Target, an excisionase-family DNA binding domain-containing protein from Kytococcus (possibly one domain of it): MSTQIPTPSRDWLAPDAAAEHLNVSPRTLRRMVSEGRIPAYRLGPRLIRFDVADLDAALRPIPTVGGGAR

Starting binder, a nanobody: QVQLQESGGGLVQPGGSLRLSCAASGDISSIIAVGWYRQAPGHQRELVAVKFSGGTIEYTESVKGRFTISRDNARKMVYLQMNSLKPEDTAVYYCNAGVERSRRTTDPLEQYWGQGTQVTVSS

Computed backbone of the complex, before any changes:
């Protein structure tokens, strides 16, 4: 019994589709990029794409500190 | 460091074909996007074709159905097959690669360009 672990594929979205994925305006997406919250993959002079995994990561809540004693 | 070198340009008549090659060398293991751009005199460098990891391929509208980008990782090559060439395809063609070296939160790609190869389509 062997289950081949699939290599995760990367999915890419243009800026308008990325904004729709996050349910934010394009202006808000640009602000999130400028604030370093979402990487923007820039290729050549004008092409910008977003990795869907990074968009999904931006949707997750940041854990609060109060639950973990360390 | 990645180095890119294009070849295969030349003079061809309208309707003809050319295959451009781009040899990649150096640390190519993290190349996640490859592309071809072109620039005619007096114009901005424009996208022709791009291929991302995961299989996404995009072409500028004016070349769809005529040009095909491909990548051979074993040979460290990127190709652009250009068919049904038109005078408006005349330009210097540049190979481009995006390397993902480390996680940056703003711009994860480091970009590399070749020196260009001239394609001239003239009747």
């Amino acid at each position: 019994m062997s289950t081949q672990i699939p290599t995760p594929s990367r999915d890419w979205l243009a800026p308008d589709a990325a904004a729709e994925h996050l349910n934010v305006s394009p202006r808000t997406l640009r602000r999130m990029v400028s604030e370093g919250r979402i990487p923007a993959y820039r290729l050549g002079p004008r092409l910008i794409r977003f990795d869907v995994a990074d968009l999904d990561a931006a949707l997750r809540p940041i854990p609060t500190v109060g639950g973990g004693a360390r | 460091q990645v180095q890119l070198q294009e070849s295969g340009g030349g003079l061809v008549q309208p309707g003809g074909s050319l295959r451009l090659s781009c040899a990649a060398s150096g640390d190519i293991s993290s190349i996640i996007a490859v592309g071809w751009y072109r620039q005619a005199p007096g114009h901005q460098r424009e996208l022709v074709a791009v291929k991302f990891s995961g299989g996404t391929i995009e072409y500028t509208e004016s070349v769809k159905g005529r040009f095909t980008i491909s990548r051979d990782n074993a040979r460290k090559m990127v190709y652009l097959q250009m068919n049904s060439l038109k005078p408006e395809d005349t330009a210097v063609y540049y190979c481009n690669a995006g390397v993902e070296r480390s996680r940056r939160t703003t711009d994860p790609l480091e970009q590399y360009w070749g020196q260009g190869t001239q394609v001239t389509v003239s009747s």

The site consists mostly of target loops, including Arg10, Trp12 and the stretch from Ile38 to Arg49, with Val33 and Asp54 on helices. Residues are numbered sequentially along each chain, not by an antibody scheme. Every structure and binding change here is computed by a prediction model, not measured.

## Variant 1: positions 58 and 98

The binder's Glu58 (CDR2) forms a salt bridge with target Arg49, and Gly98 (CDR3) grazes target Leu43. With Glu58 to Gln and Gly98 to Leu, would you call the binder stronger or weaker?

Prediction: Much weaker. The model cannot place it confidently. Losing the charge pair or crowding the glycine's space could each be responsible, and the starting design remains the current lead.

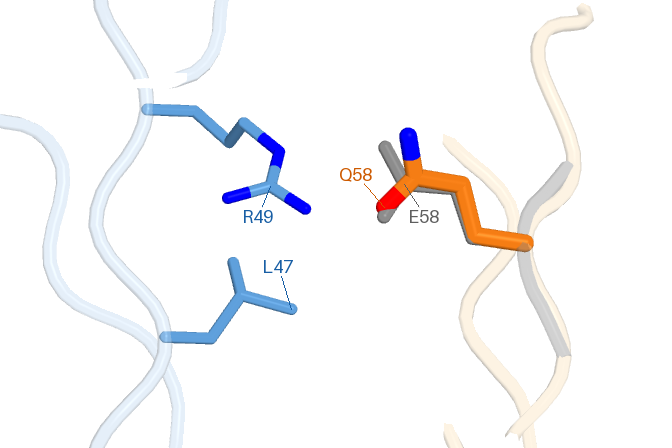
Glu58 to Gln, overlaid on the earlier pose by target Leu47 and Arg49, with the old side chain gray, the new orange and target residues blue. The close-ups each come from a single predicted structure, whose polar contacts are dashed; the text counts only contacts that most of the models share.

## Variant 2: position 107

Asp107 in the binder's CDR3 rests against target Arg42. How does Asp107 to Ser affect the bound state?

Prediction: It is essentially unaltered, so the mutation is not kept. Serine only brushes target Ala40 and Arg42, while binder Arg103 gains salt bridges to target Asp51 and Asp54, perhaps compensating.

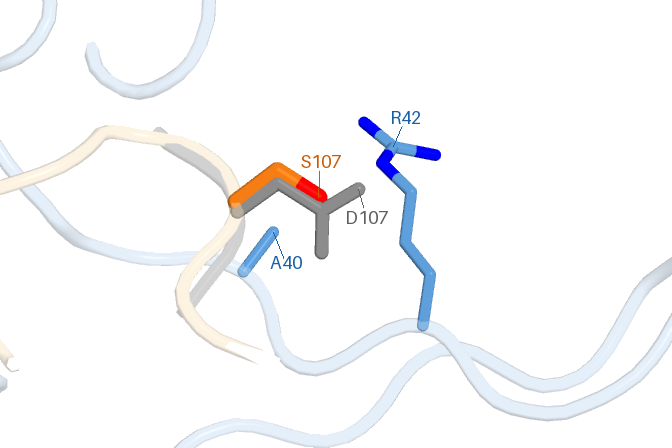
Asp107 to Ser, with target Ala40 and Arg42.

## Variant 3: position 96

The binder's Asn96 (CDR3) lies against target Leu43. Would Asn96 to Thr be a gain or a loss for binding?

Prediction: A gain, and this becomes the current lead. Threonine keeps the contact, and binder Leu109 now reaches Leu43 too. A methyl-bearing side chain probably suits this greasy neighbour better than a polar amide.

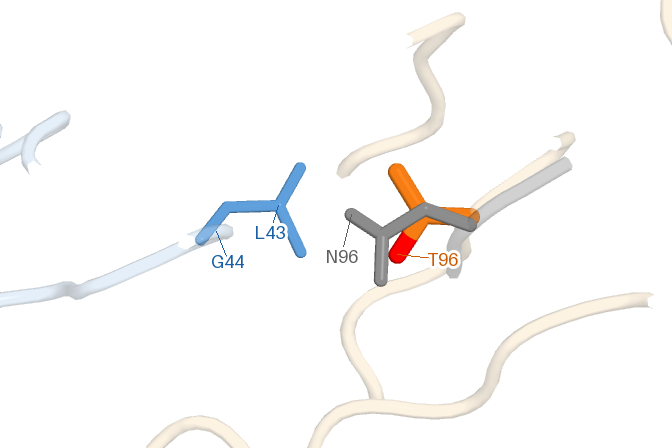
Asn96 to Thr, with target Leu43 and Gly44.

## Variant 4: position 111

The binder's Gln111 (CDR3) hydrogen-bonds to the backbone of target Arg42 and Gly44 and touches Leu43. Does Gln111 to Tyr make a weaker binder?

Prediction: Yes, weaker, and it is dropped. Tyrosine lies against target Leu43 and Gly44, and binder Trp113 gains contact with target Pro45, but the hydrogen bonds disappear. Packing seems a poor substitute for an amide that satisfies the target's backbone.

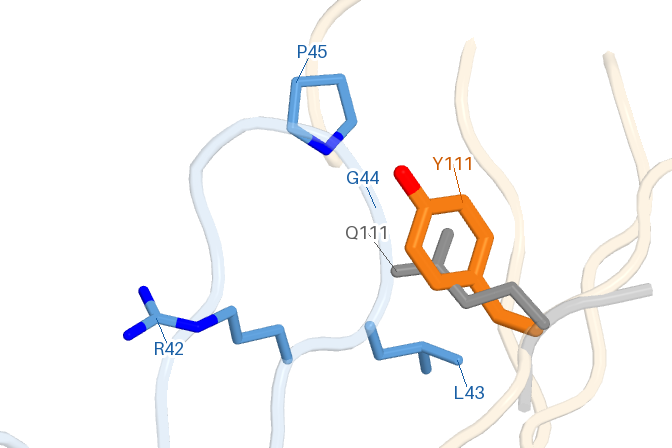
Gln111 to Tyr, with target Arg42, Leu43, Gly44 and Pro45.

## Variant 5: positions 52 and 103

The binder's Phe52 (CDR2) nestles against target Trp12, Leu47 and Arg49, while Arg103 (CDR3) skims target Pro39 and Tyr41. Are Phe52 to Glu and Arg103 to Tyr likely to make the binder stickier?

Prediction: No, far less sticky, and both are discarded. No reliable pose emerges. A charge in a largely hydrophobic patch is a plausible cause, though the tyrosine may contribute.

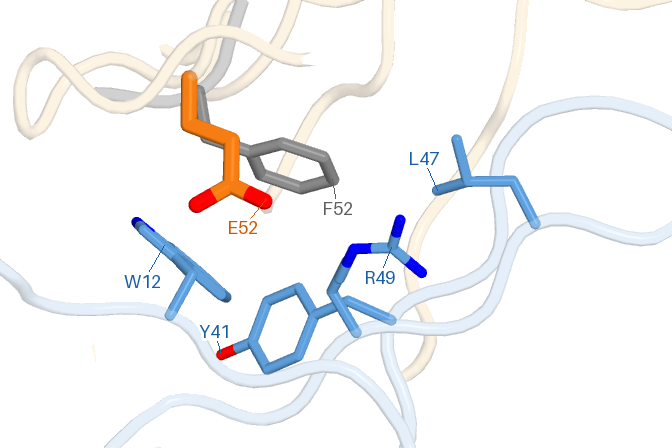
Phe52 to Glu, overlaid on the earlier pose by target Trp12, Tyr41, Leu47 and Arg49.

## Variant 6: positions 52 and 96

The current lead retains Phe52 on that patch and Thr96 against target Leu43. Would Phe52 to Leu with Thr96 to Val bind more strongly or more weakly?

Prediction: Neither; it is comparable, and the current lead stands. Leucine still meets target Trp12 and Arg49, though not Leu47, and valine holds Leu43. Both positions seem to tolerate nonpolar replacements, unless opposing effects cancel.

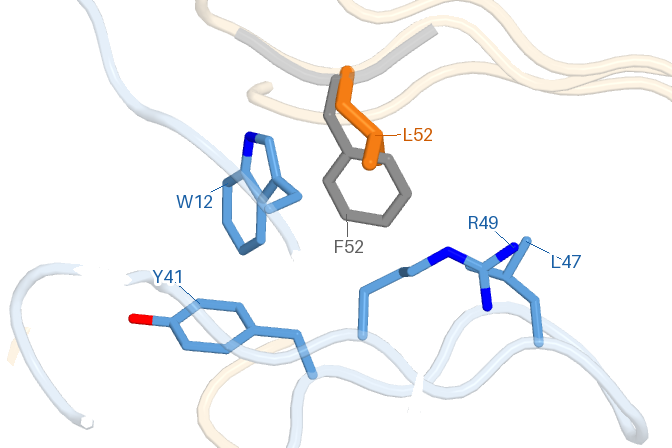
Phe52 to Leu, with target Trp12, Tyr41, Leu47 and Arg49.

## Variant 7: positions 108 and 111

The binder's Pro108 (CDR3) sits on target Pro39 and Tyr41, and Gln111 bonds to the target backbone. What do Pro108 to Ala and Gln111 to Asn do to the bound state?

Prediction: They stabilise it, and both join the current lead. Asparagine preserves the glutamine's hydrogen bonds. Alanine stays on Tyr41 and adds a backbone-to-backbone hydrogen bond with target Ala40, plausibly because it has the NH that proline lacks. Binder Arg104 also engages target Pro39 and Tyr41. Neither mutation can be credited alone.

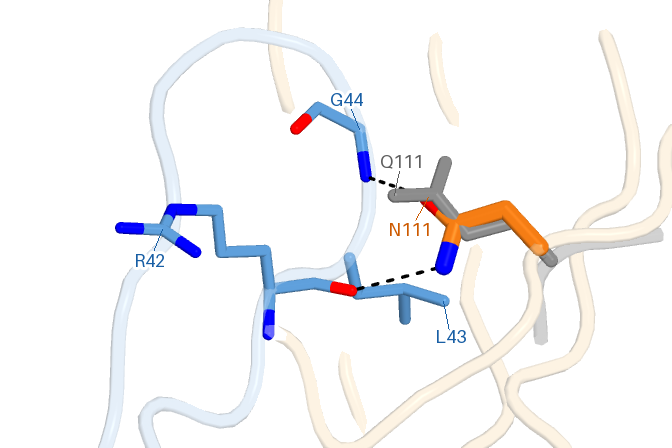
Gln111 to Asn, with target Arg42, Leu43 and Gly44.

## Variant 8: position 109

The binder's Leu109 (CDR3) now presses against target Tyr41 and Arg42. Is Leu109 to Phe a gain or a loss?

Prediction: A loss, so leucine stays. Phenylalanine touches the same residues, but binder Ile32 loses Tyr41. The larger ring may disturb the packing around that tyrosine.

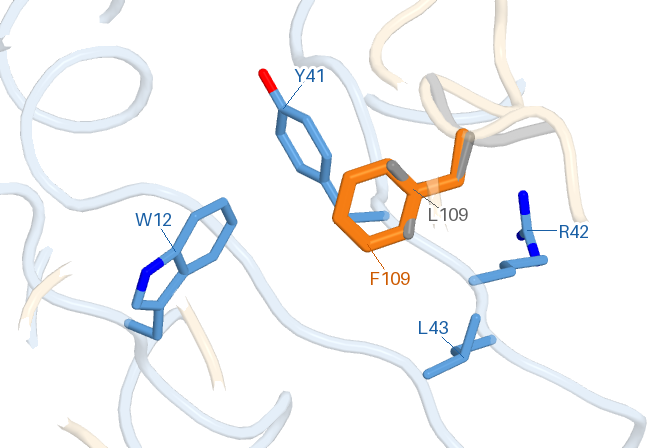
Leu109 to Phe, with target Trp12, Tyr41, Arg42 and Leu43.

## Variant 9: positions 52 and 58

The binder's Phe52 and Glu58 both meet target Arg49, by packing and by charge respectively. Do Phe52 to Glu and Glu58 to Asp weaken binding?

Prediction: Yes, greatly, and neither is kept. Both acids form salt bridges with Arg49, but position 52 loses target Leu47, and binder Ser53 loses its hydrogen bond to target Trp12. An extra charge pair apparently cannot replace hydrophobic cover, although the shorter Asp58 may share the blame.

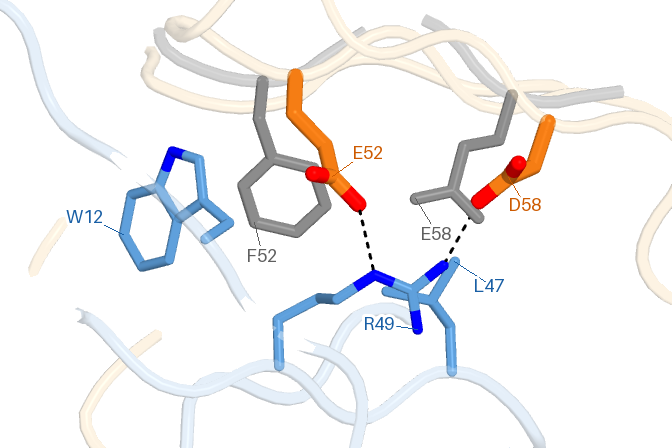
Phe52 to Glu and Glu58 to Asp, with target Trp12, Leu47 and Arg49.

## Variant 10: positions 53 and 57

In the binder's CDR2, Ser53 hydrogen-bonds through its backbone to target Trp12, while Ile57 has no lasting target contact. Should Ser53 to Thr and Ile57 to Pro make the binder stickier?

Prediction: Yes, stickier, and both enter the current lead. Threonine keeps the bond, proline stays off the target, and binder Thr106 loses target Val33. These contacts do not explain the gain; a stiffer CDR2 is one possibility.

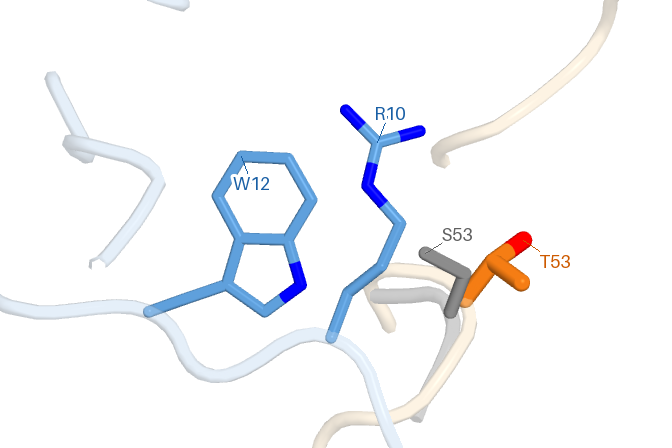
Ser53 to Thr, with target Arg10 and Trp12.

## Variant 11: positions 54 and 58

The binder's Gly54 (CDR2) hardly reaches target Arg10, and Glu58 pairs with target Arg49. Would Gly54 to Gln with Glu58 to Trp give a stronger or weaker binder?

Prediction: Weaker, so both are set aside. Glutamine touches target Ser9 and bonds to Arg10's backbone, and tryptophan meets target Leu47. However, the salt bridge vanishes and binder Tyr37 lets go of target Leu43, losses that probably outweigh the additions.

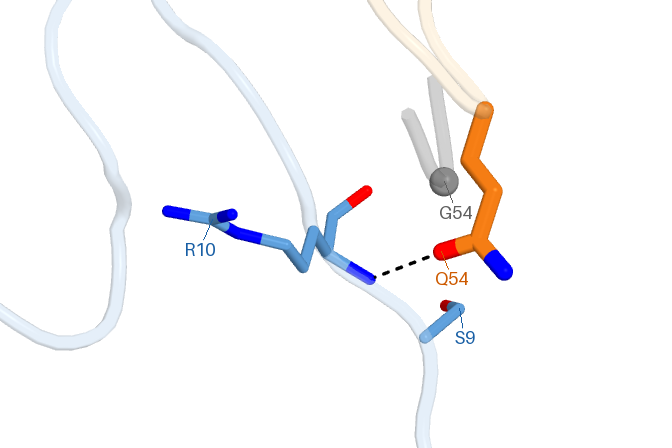
Gly54 to Gln, with target Ser9 and Arg10.

## Variant 12: positions 52 and 96

The binder's Phe52 covers target Trp12, Leu47 and Arg49, and Thr96 adjoins target Leu43. How would you characterise the bound state after Phe52 to Asp and Thr96 to Ile?

Prediction: Destabilised, leaving the current lead in place. Isoleucine keeps Leu43, but aspartate trades the ring's packing for a hydrogen bond to Trp12, from which binder Ile32 and Thr53 detach. An acid again seems ill-suited here, though isoleucine's effect is not isolated.

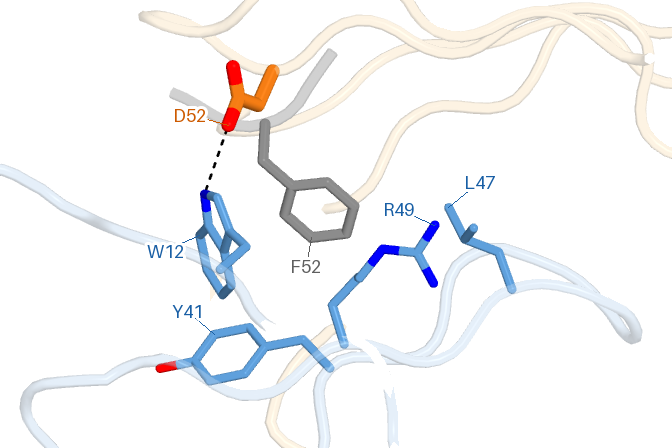
Phe52 to Asp, with target Trp12, Tyr41, Leu47 and Arg49.

## Variant 13: positions 52 and 100

The binder's Glu100 (CDR3) forms a salt bridge with target Arg10 and both touches and hydrogen-bonds to Tyr41; Phe52 occupies the Trp12 patch. Are Phe52 to Tyr and Glu100 to Trp a gain or a loss?

Prediction: A large loss, and both are rejected. The pose is too uncertain to read contacts from. Replacing a well-paired acid with a bulky ring is the likelier cause, but tyrosine's added hydroxyl could matter too.

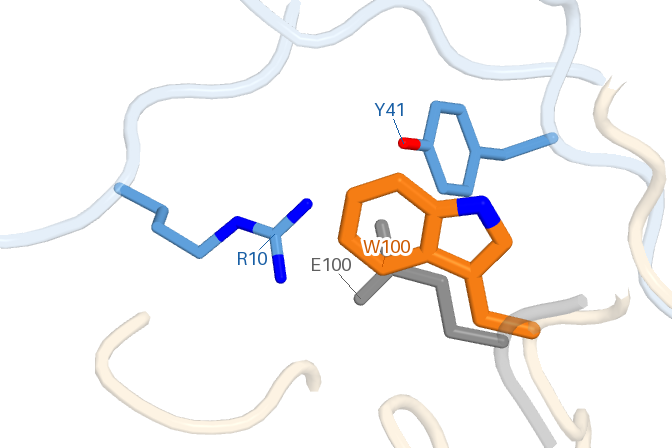
Glu100 to Trp, overlaid on the earlier pose by target Arg10 and Tyr41.

## Variant 14: position 104

The binder's Arg104 (CDR3) touches target Pro39, hydrogen-bonds to Tyr41 and forms a salt bridge with Asp54, while lying near the like-charged Arg10. Does Arg104 to Ile weaken the binder?

Prediction: Not weaker, just about equivalent, and arginine stays. Isoleucine makes no persistent target contact. Relief from repulsion by Arg10 may balance the lost bonds.

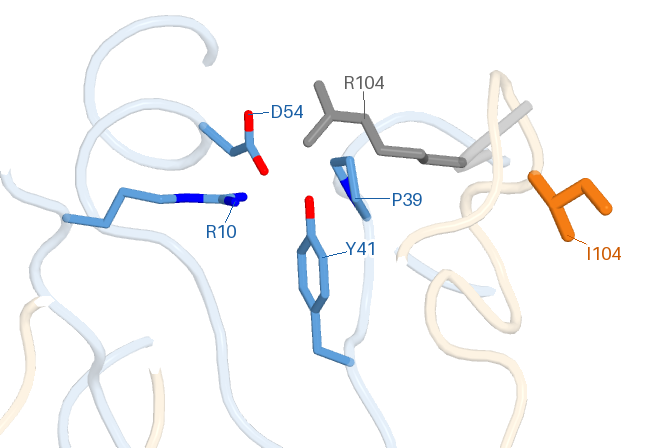
Arg104 to Ile, with target Arg10, Pro39, Tyr41 and Asp54.

## Variant 15: positions 32 and 50

The binder's Ile32 (CDR1) leans on target Trp12 and Tyr41, and Val50 (CDR2) on target Leu47. Are Ile32 to Met and Val50 to Phe likely to add stickiness?

Prediction: No, the variant is less sticky and is dropped. Phenylalanine adds contact with target Arg49, but methionine leaves both aromatic rings for target Arg10. Losing isoleucine's compact fit may be the main cost.

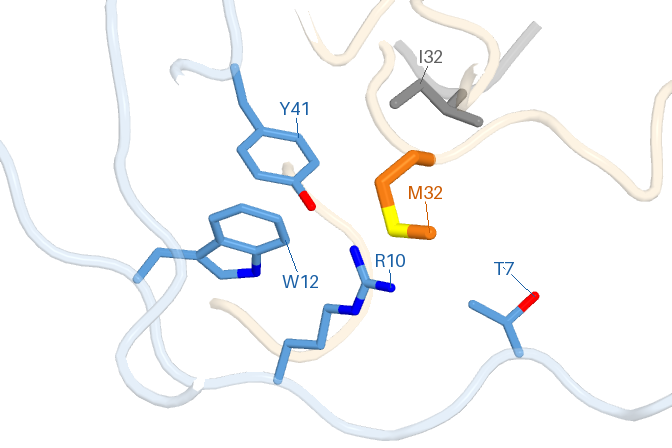
Ile32 to Met, with target Thr7, Arg10, Trp12 and Tyr41.

## Variant 16: positions 98 and 104

The binder's Gly98 grazes target Leu43, and Arg104 engages target Pro39, Tyr41 and Asp54. With Gly98 to Ser and Arg104 to Gly, is the binder stronger or weaker?

Prediction: Much weaker, so neither is retained. Serine still only grazes Leu43, Gly104 stays off the target, and binder Asn111 loses its bond to target Gly44. Since isoleucine was tolerated at 104, the cause may be a floppier loop or crowding at 98.

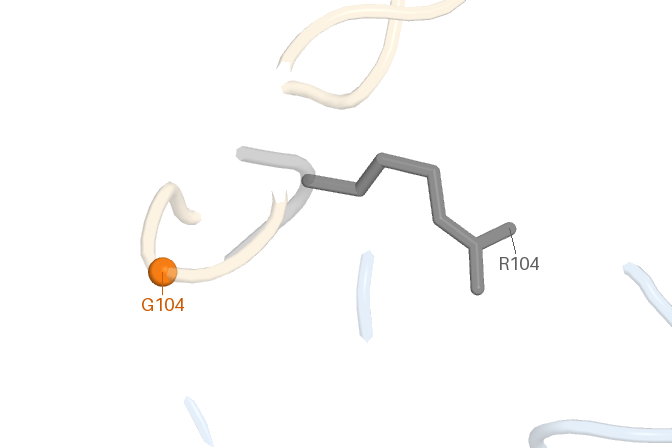
Arg104 to Gly, with the old binder overlaid on the new pose and no target residue near enough to draw.

## Variant 17: positions 109 and 111

The binder's Leu109 rests on target Tyr41 and Arg42, and Asn111 bonds to the backbone of target Arg42 and Gly44. How do Leu109 to Ser and Asn111 to Arg affect the bound state?

Prediction: It is greatly destabilised, and the current lead stands. Serine keeps Tyr41 and bonds to Arg42's backbone, but arginine forfeits the amide's hydrogen bonds and brings positive charge beside Arg42. Those changes and the loss of leucine's bulk probably outweigh a new salt bridge from binder Asp107 to Arg42.

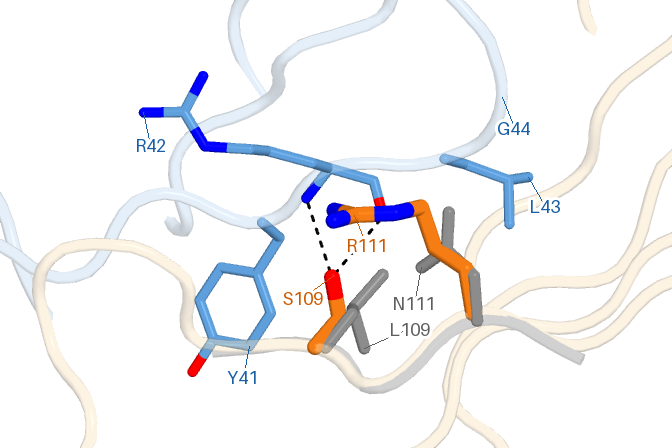
Leu109 to Ser and Asn111 to Arg, with target Tyr41, Arg42, Leu43 and Gly44.

## What this target wants

The best design is variant 10, carrying Ser53 to Thr, Ile57 to Pro, Asn96 to Thr, Pro108 to Ala and Gln111 to Asn. It has a confidently modelled interface and is predicted to bind far better than the start.

Its sequence: QVQLQESGGGLVQPGGSLRLSCAASGDISSIIAVGWYRQAPGHQRELVAVKFTGGTPEYTESVKGRFTISRDNARKMVYLQMNSLKPEDTAVYYCTAGVERSRRTTDALENYWGQGTQVTVSS

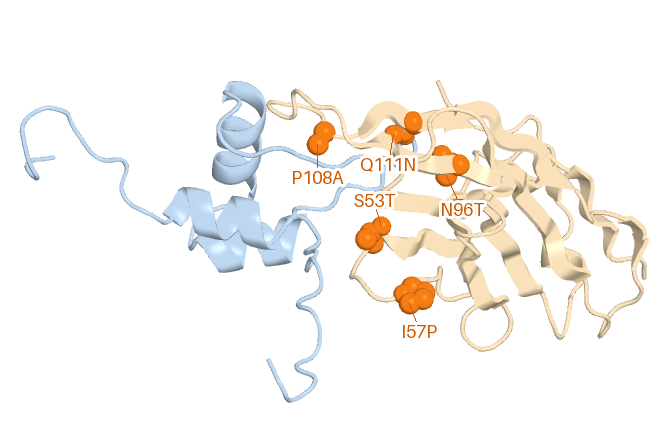
The final complex, target pale blue and binder pale orange, with side chains that differ from the start as orange spheres.

The predictions favor nonpolar cover for the target's hydrophobic residues: binder Phe52 (or perhaps leucine) against Trp12, Ile32 against Trp12 and Tyr41, Leu109 against Tyr41, and threonine (or perhaps valine) at 96 against Leu43. They also favor hydrogen bonds to the target backbone, from an amide at binder position 111, from Ala108's backbone and from framework Tyr37, which was never mutated. Binder Glu58 and Glu100 supply acidic partners for target Arg49 and Arg10, and Thr53 with Pro57 is favored as a pair. Positions 104 and 107 look more forgiving.

The predictions argue against phenylalanine at 109 and tyrosine at 111. On the less direct evidence of paired mutations, they also disfavor acids at 52, arginine at 111, replacing Gly98, and giving up either glutamate's charge.